# Reading a nanobody interface with diamine acetyltransferase 1

The starting design is a nanobody that lies across strands of diamine acetyltransferase 1, with its CDR3 loop reaching toward a helix. All structures and binding outcomes here are computed predictions, not measurements.

Target sequence: MGCFSSCISWDPLITGHSIVGFAMYYFTYDPWIGKLLYLEDFFVMSDYRGFGIGSEILKNLSQVAMKCRCSSMHFLVAEWNEPSINFYKRRGASDLSSEEGWRLFKIDKEYLLKMAAEE

Starting nanobody: EVQLVESGGGLVQPGRSLTLSCAASGFTVGDYLMGWYRQAPGKQRELVAAISLHSTVYADSVKGRFTISRDNAKNSIYLQMNSLRPEDTALYYCARLNNLSPGGLEEYWGQGTQVTVSS

Computed backbone of the complex, before any changes:
Amino acid sequence: MGCFSSCISWDPLITGHSIVGFAMYYFTYDPWIGKLLYLEDFFVMSDYRGFGIGSEILKNLSQVAMKCRCSSMHFLVAEWNEPSINFYKRRGASDLSSEEGWRLFKIDKEYLLKMAAEE
Amino acid sequence: EVQLVESGGGLVQPGRSLTLSCAASGFTVGDYLMGWYRQAPGKQRELVAAISLHSTVYADSVKGRFTISRDNAKNSIYLQMNSLRPEDTALYYCARLNNLSPGGLEEYWGQGTQVTVSS
Repeated sequence: MGCFSSCISWDPLITGHSIVGFAMYYFTYDPWIGKLLYLEDFFVMSDYRGFGIGSEILKNLSQVAMKCRCSSMHFLVAEWNEPSINFYKRRGASDLSSEEGWRLFKIDKEYLLKMAAEE
Repeated sequence: EVQLVESGGGLVQPGRSLTLSCAASGFTVGDYLMGWYRQAPGKQRELVAAISLHSTVYADSVKGRFTISRDNAKNSIYLQMNSLRPEDTALYYCARLNNLSPGGLEEYWGQGTQVTVSS
């Protein structure tokens, strides 16, 4: 598979033919650090955690990132999701918000329309 | 005060259609990974469909027959179920999923709505 957006579904044999986890990602570029794999969705059913499924999906994503010559993988995690934050930190993730002080901002469509109509 | 209220279940004959609805309160559905699960008697819960900001995922057993959708104005998600089969008989749950959560928090669940497909 080439270097483009894709979805990964995971269905381990212990669960039969169900989807118990998945990842959705795409590529983006940062002018300073280059090509990135952006992890948009990553979920494992709570009933199936502890079986290494998340680690296997993340390993596969890392292989995709290296094949596509990405310099990093970026994603957002809710700050109250301590178990997942710990999962990522154990695997080398750093928290750019706390370490560098960046904030994520949104301008909704209403205000985009308003600004676009300004003289 | 997160609440999820499912409706639209019922008894239907094989081959017919049903639309399940899930009205959410206490949060905005468009900001979260949302899903439909089902659990048949004596079986494990299984993910049927999930919807994120711009992507959908389906279990292989329902792909092509079921469609998940979201209506942000009504703060609701839906599951259109076509070509129903007896094996689709289950208690169907709407859930708010914790994205980026392979080692994360438990999902928020509704009470469920029963779908029974039989002659």

Numbering is sequential along each chain, without an antibody scheme. Binder Leu33, Leu47, Ala50 and Val57 surround target Phe22, and binder Leu97 rests on target Phe43. The CDR3 backbone hydrogen-bonds to the strand at target Phe42, while binder Pro102 lies between that strand and the helix carrying target Phe87 and Tyr88.

Every edit is to the binder. Each variant is compared with the baseline, the best design so far, and its edits carry forward only if it ranks higher.

## 1. Ser52Tyr/Glu107Gln

Ser52 in CDR2 hydrogen-bonds to target Asp41, and Glu107 in CDR3 contacts target Phe43 and Ser46. What happens when the first grows and the second loses its charge?

Result: The variant ranks far lower, with no reliable placement on the target. Tyrosine may be too large for the serine's site, though neither edit is tested alone.

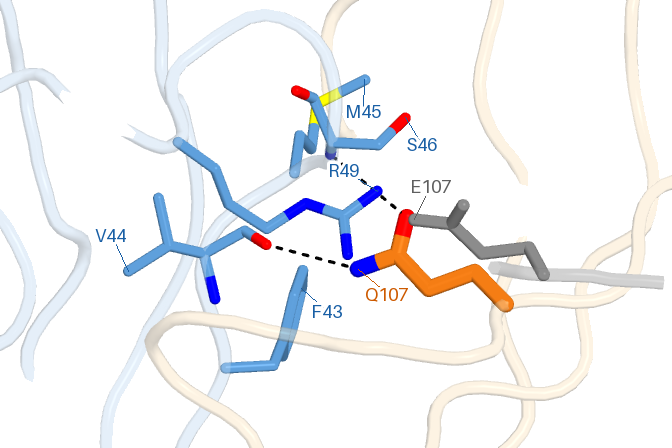
Glu107Gln, with the old side chain gray and the new one orange, near target Phe43, Ser46 and Arg49 in blue. Only one of the repeated predictions is pictured each time, with dashes for its possible hydrogen bonds; the description keeps to bonds found in a majority of the models.

## 2. Ala50Trp/Ala59Leu/Ser101Leu

In CDR2, Ala50 meets target Phe22 and Ala59 grazes target Ile19. Ser101 in CDR3 hydrogen-bonds to target Asn81 and Ser84. How do larger hydrophobic side chains fare?

Result: Predicted affinity decreases sharply, and no dependable pose emerges. Tryptophan may crowd target Phe22.

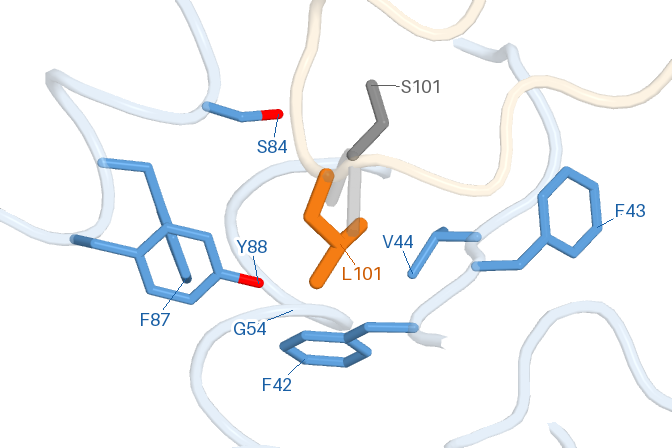
Ser101Leu near target Phe42, Val44 and Phe87.

## 3. Pro102His/Glu107Arg

Pro102 nestles among target Phe42, Val44, Phe87 and Tyr88, while Glu107 hydrogen-bonds to target Ser46. What do a polar ring and a reversed charge do?

Result: The pair is predicted to destabilize the complex greatly. The pose is uncertain, but lost proline packing or repulsion from target Arg49 could contribute.

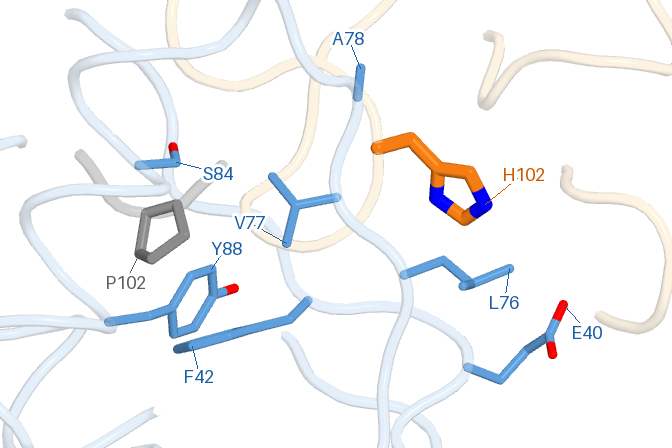
Pro102His, laid onto the baseline pose, near target Phe42, Val77 and Tyr88.

## 4. Gly103Tyr/Gly104Gln/Glu107Ser

In CDR3, Gly103 skims target Pro83, the Gly104 backbone bonds to target Arg49 and Ser84, and Glu107 bonds to target Ser46. What if both glycines gain side chains while the glutamate shortens?

Result: This variant ranks far lower and cannot be placed with confidence. The loop may need glycine's flexibility to turn here.

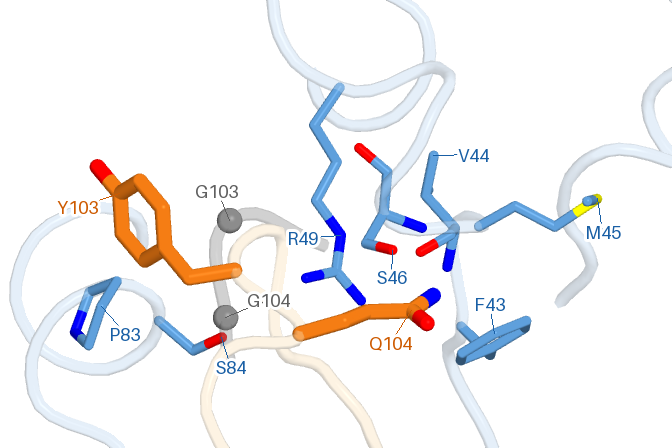
Gly103Tyr/Gly104Gln, laid onto the baseline pose, near target Arg49, Pro83 and Ser84.

## 5. Val57Ile/Leu100Tyr/Gly103Arg

Val57 in CDR2 touches target Cys7 and Phe22. In CDR3, Leu100 sits against target Leu39, Asp41 and Phe75, and Gly103 brushes target Arg49. What does enlarging all three do?

Result: The edits are predicted to be very harmful, leaving the binding geometry unresolved. Tyrosine may fit poorly where this leucine sits, or the new arginine may repel target Arg49.

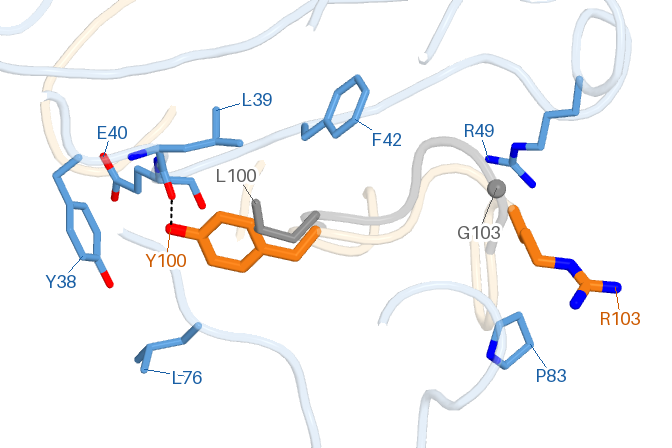
Leu100Tyr/Gly103Arg near target Leu39, Phe42 and Arg49.

## 6. Ser52Lys/Leu100Lys

Ser52 and Leu100 both contact the acidic target Asp41. Do lysines suit these positions?

Result: Predicted affinity decreases steeply, with no trustworthy pose. The cost of partly burying charged groups plausibly outweighs any attraction to the aspartate.

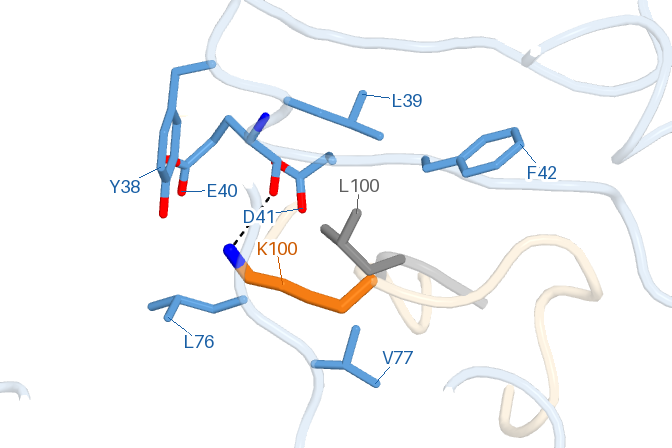
Leu100Lys near target Leu39, Glu40 and Asp41.

## 7. Ser55Tyr/Asn98Asp/Ser101Tyr

Ser55 in CDR2 scarcely reaches target Met24, and Asn98 in CDR3 only skims target Phe42 and Phe43. Ser101 bonds to target Asn81 and Ser84. What do two aromatic rings and an acid bring?

Result: The variant ranks higher and becomes the baseline. Tyr55 meets target Met24, and Tyr101 lies against target Phe42, Val44, Arg49, Gly54 and Phe87, while Asp98 stays peripheral. Added packing between strand and helix probably helps, although no edit is isolated.

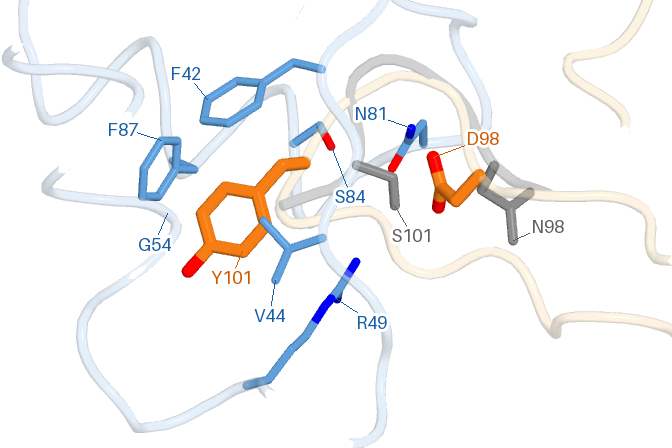
Asn98Asp/Ser101Tyr near target Phe42, Val44, Arg49 and Phe87.

## 8. Leu33Phe/Asn99Leu

Leu33 in CDR1 spans target Phe22 and Phe43, and Asn99 in CDR3 pairs its backbone with target Phe42. How does more hydrophobic bulk play out?

Result: It is predicted to destabilize the complex severely, and no clear pose remains. Phenylalanine may crowd the target's rings, or leucine may be ill suited to a site near target Asp41.

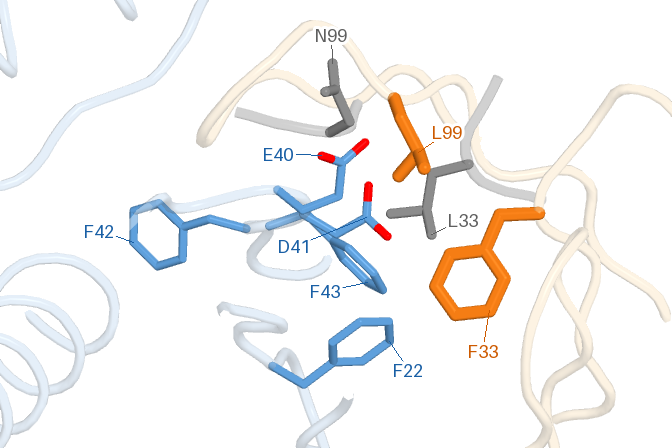
Leu33Phe/Asn99Leu near target Phe22, Asp41 and Phe43.

## 9. Pro102Arg/Glu107Ser

Pro102 now rests on target Ser84 and Phe87, while Glu107 only grazes target Phe43 and Ser46. What follows from making the loop more positive?

Result: The variant ranks lower. The pose shifts, Arg102 hardly reaches target Asn81, and binder Leu100 loses its packing against target Val77 and Tyr88. The edits appear to disturb neighboring contacts while adding little themselves.

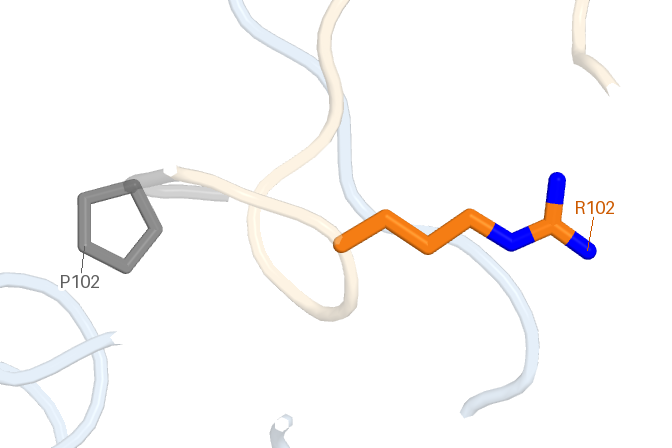
Pro102Arg, with the old binder laid onto the new pose and no target residue close enough to draw.

## 10. Ser52Val/Tyr58Gly/Gly104Tyr

Ser52 bonds to target Asp41, Tyr58 in CDR2 brushes target Ile19, and the Gly104 backbone now bonds to target Asn81. What happens when bulk is redistributed among them?

Result: A large decrease in predicted affinity follows, without a credible pose. Valine cannot supply serine's hydroxyl bond, and the glycine exchanges may reshape both loops.

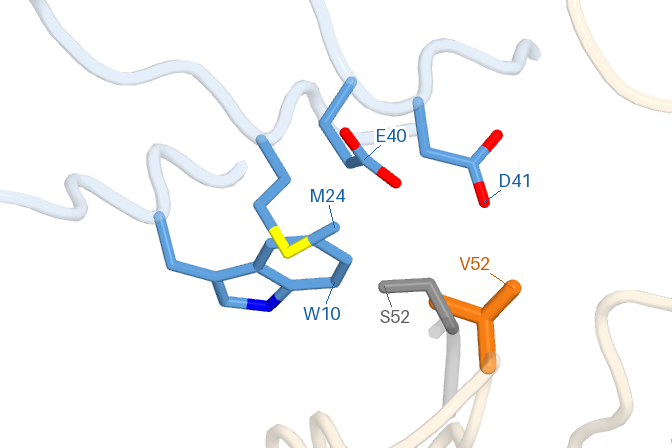
Ser52Val near target Trp10, Met24 and Asp41.

## 11. Thr56Phe/Gly103Asn

Thr56 in CDR2 lightly touches target Met24, and the Gly103 backbone bonds to target Ser84. What do larger residues do at these margins?

Result: They are predicted to be harmful. Asn103 meets target Pro83, but Phe56 finds no steady partner and binder Ala50 loses its packing against target Phe22. A disturbed CDR2 may outweigh the new contact.

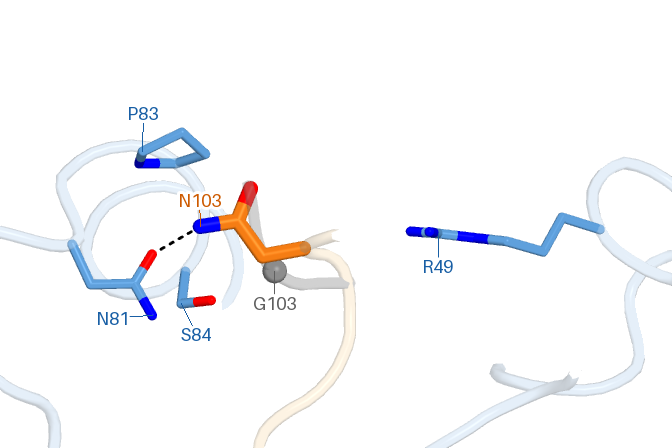
Gly103Asn near target Asn81, Pro83 and Ser84.

## 12. Val57Leu/Asn99Ser/Leu100Arg

Val57 touches target Cys7, Phe22 and Met24, Asn99 bonds to target Phe42, and Leu100 lies against target Val77, Ser84 and Tyr88. How do two size changes and a positive charge fare?

Result: Predicted affinity decreases. Leu57 contacts target Ile19 and Phe22, and Ser99 bonds to target Asp41, but Arg100 makes only glancing contacts. Losing the packing and backbone pairing at position 100 is a likely cost.

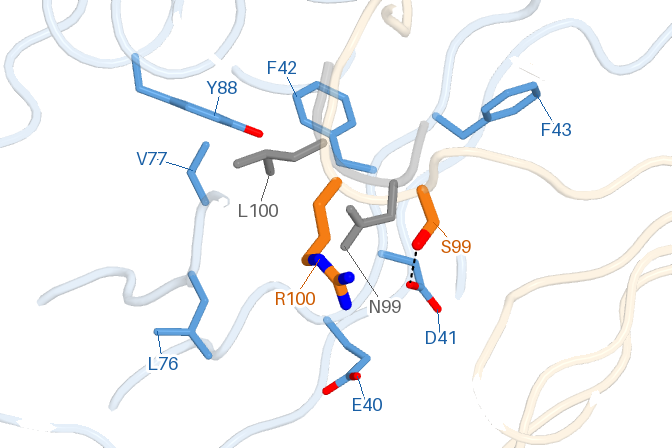
Asn99Ser/Leu100Arg near target Asp41, Phe42, Val77 and Tyr88.

## 13. Tyr55Ile/Asp98Lys

Tyr55 covers target Met24, while Asp98 sits loosely beside target Phe42, Phe43 and Asn81. What if the ring goes and the charge flips?

Result: The variant ranks far lower, its placement uncertain. Isoleucine may not reach as far as tyrosine, and lysine could be unwelcome near target Arg49.

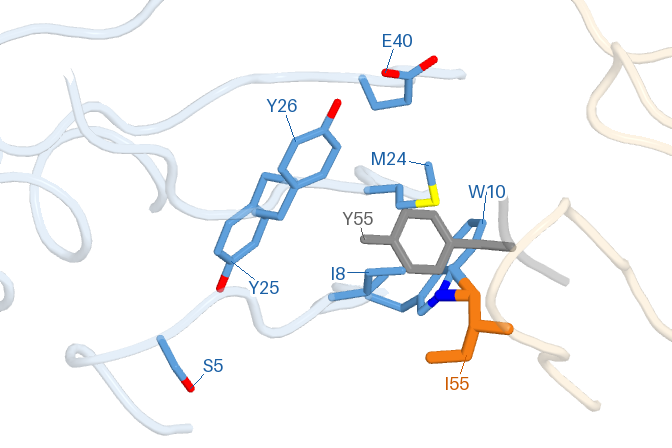
Tyr55Ile near target Trp10, Met24 and Glu40.

## 14. Val57Phe/Tyr58Leu/Leu97Val

Val57 adjoins target Phe22, Tyr58 skims target Ile19, and Leu97 in CDR3 leans on target Phe43. How does the interface respond to new hydrophobic shapes?

Result: The combination is predicted to be strongly harmful and yields no reliable pose. Phenylalanine may overfill one site while valine underfills another.

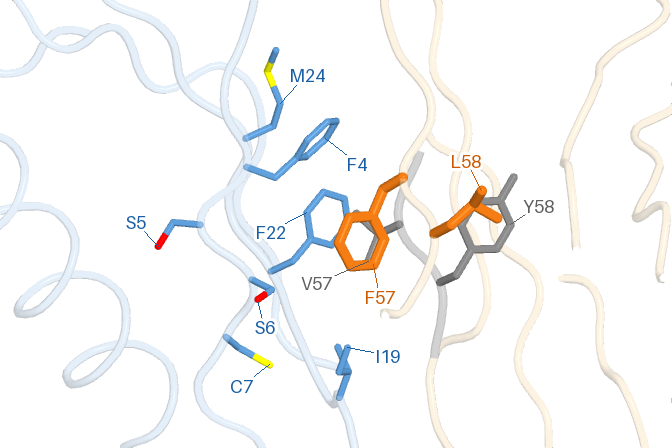
Val57Phe/Tyr58Leu near target Cys7, Ile19 and Phe22.

## 15. Leu97Trp/Asn99Pro

Leu97 contacts target Phe43, and Asn99 shares a backbone hydrogen bond with target Phe42. What do a large ring and a rigid backbone change?

Result: Predicted affinity decreases greatly. Trp97 still meets target Phe43, but Pro99 merely grazes target Glu40 and Asp41. Proline lacks an amide hydrogen and restricts the backbone, which may explain the lost strand bond.

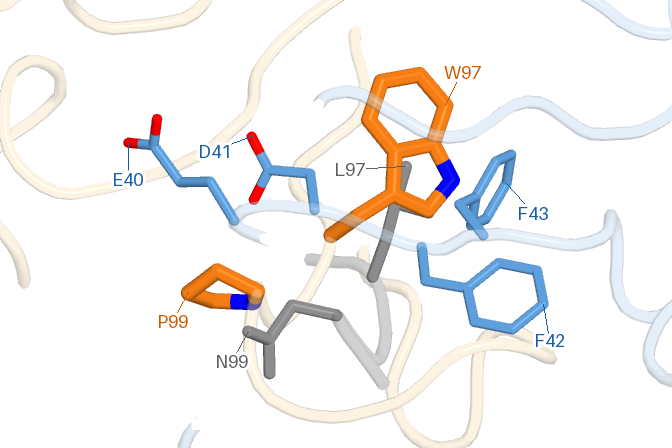
Leu97Trp/Asn99Pro near target Asp41, Phe42 and Phe43.

## 16. Asp98Asn/Tyr101Leu/Pro102Gly

Asp98 makes little contact, Tyr101 lies against target Phe42, Val44 and Phe87, and Pro102 touches target Ser84 and Phe87. What comes of a less charged, slimmer, more flexible loop?

Result: These edits are predicted to stabilize the complex, and the variant becomes the baseline. The pose shifts. Leu101 settles against target Leu39, Phe75 and Tyr88 and pairs its backbone with target Ala78, while binder Leu100 moves onto target Phe42 and Val44. Asn98 meets target Phe43 and bonds to the backbone of target Val44. Glycine may permit this rearrangement, but the three edits cannot be separated.

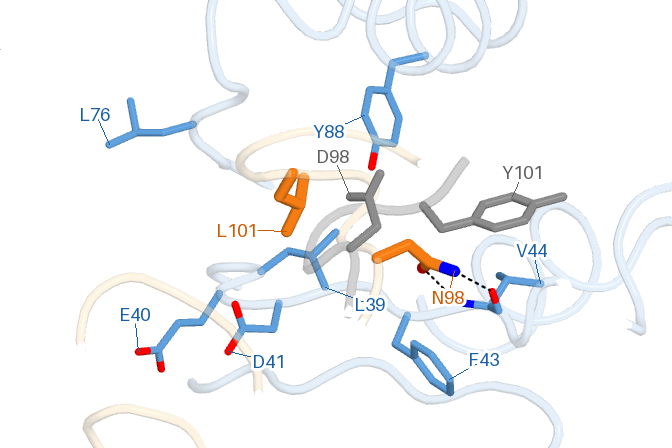
Asp98Asn/Tyr101Leu, with the old binder laid onto the new pose, near target Leu39, Phe43, Val44 and Tyr88.

## 17. Leu53Asn/Leu100Tyr

Leu53 in CDR2 has no steady target partner, and Leu100 now lies on target Phe42 and Val44. How do asparagine and tyrosine fare in this setting?

Result: Predicted affinity increases, and both edits join the baseline. Asn53 still lacks a steady partner, while Tyr100 keeps the leucine's contacts and adds packing against target Ser84 and Phe87, making it the likelier contributor. The same edit appears in the much lower-ranked variant 5, where it has different companions and position 100 starts out facing another patch.

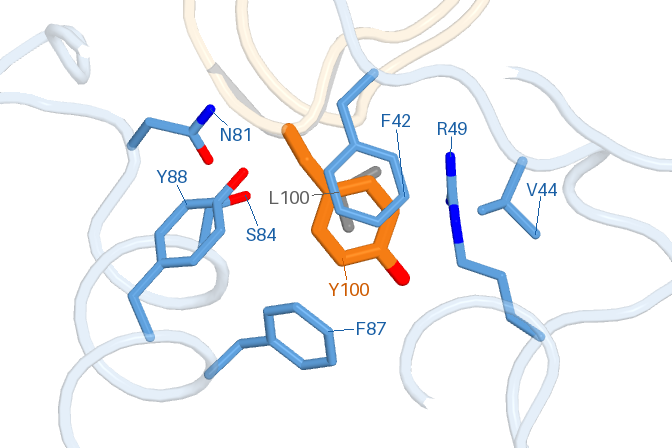
Leu100Tyr near target Phe42, Val44, Ser84 and Phe87.

## 18. Asn98Asp/Tyr100Arg

Asn98 contacts target Phe43 and the backbone of target Val44, and Tyr100 bridges target Phe42 and Phe87. What happens when both become charged?

Result: The variant ranks far lower. Asp98 forms a salt bridge with target Arg49, but Arg100 brings a like charge close to that residue and lacks tyrosine's packing against target Val44 and Phe87. Repulsion and lost contacts probably outweigh the bridge.

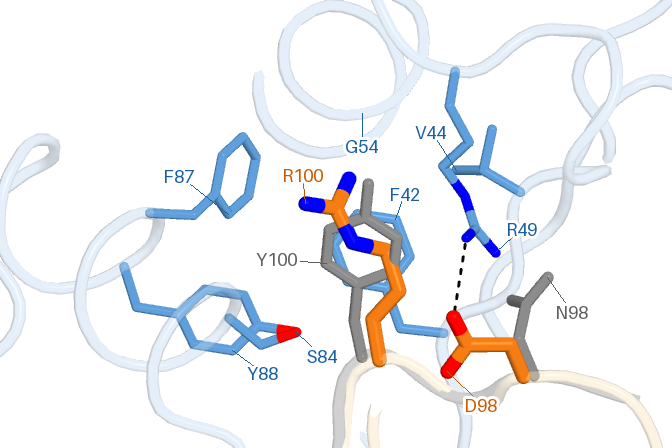
Asn98Asp/Tyr100Arg near target Phe42, Arg49 and Phe87.

## What this target wants from a binder

Variant 17 is the best overall and ranks far higher than the start. Its net edits are Leu53Asn/Ser55Tyr/Leu100Tyr/Ser101Leu/Pro102Gly, since position 98 returns to asparagine.

Final nanobody: EVQLVESGGGLVQPGRSLTLSCAASGFTVGDYLMGWYRQAPGKQRELVAAISNHYTVYADSVKGRFTISRDNAKNSIYLQMNSLRPEDTALYYCARLNNYLGGGLEEYWGQGTQVTVSS

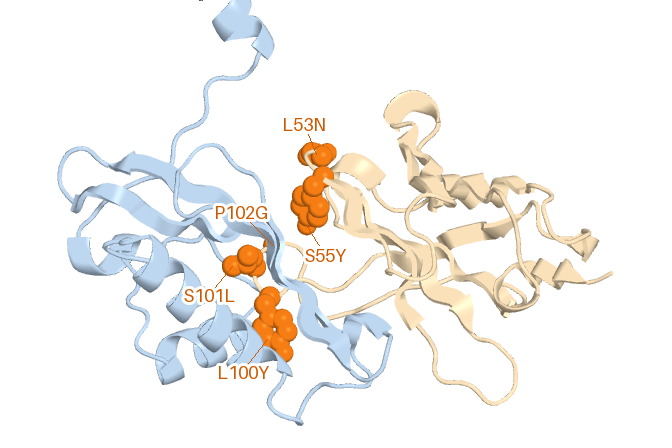
The final complex, with the target pale blue, the binder pale orange and side chains that differ from the start as orange spheres.

The predictions favor a CDR3 that pairs its backbone with target Phe42 and fills two neighboring sites with uncharged side chains. One, lined by target Phe42, Val44 and Phe87, takes the aromatic ring of binder Tyr100. The other, by target Leu39, Phe75 and Tyr88, takes binder Leu101, perhaps helped by a flexible Gly102. Which position reaches each site depends on how the loop sits. Alongside them, binder Asn98 and Asn99 offer neutral amides to the target backbone.

The favored design also keeps compact hydrophobic residues at binder positions 33, 47, 50, 57 and 97 around target Phe22 and Phe43. Binder Tyr55 both covers target Met24 and hydrogen-bonds to target Asp41. Binder Arg45 pairs with target Asp47, and binder Glu107 bonds to target Ser46.

The predictions disfavor variants that put positive charge at binder position 100, proline at 99 or bulky rings at 33, 50 or 57, and those that replace binder Ser52, Gly103, Gly104 or Glu107. Because every variant combines edits, these are tendencies rather than verdicts on single residues.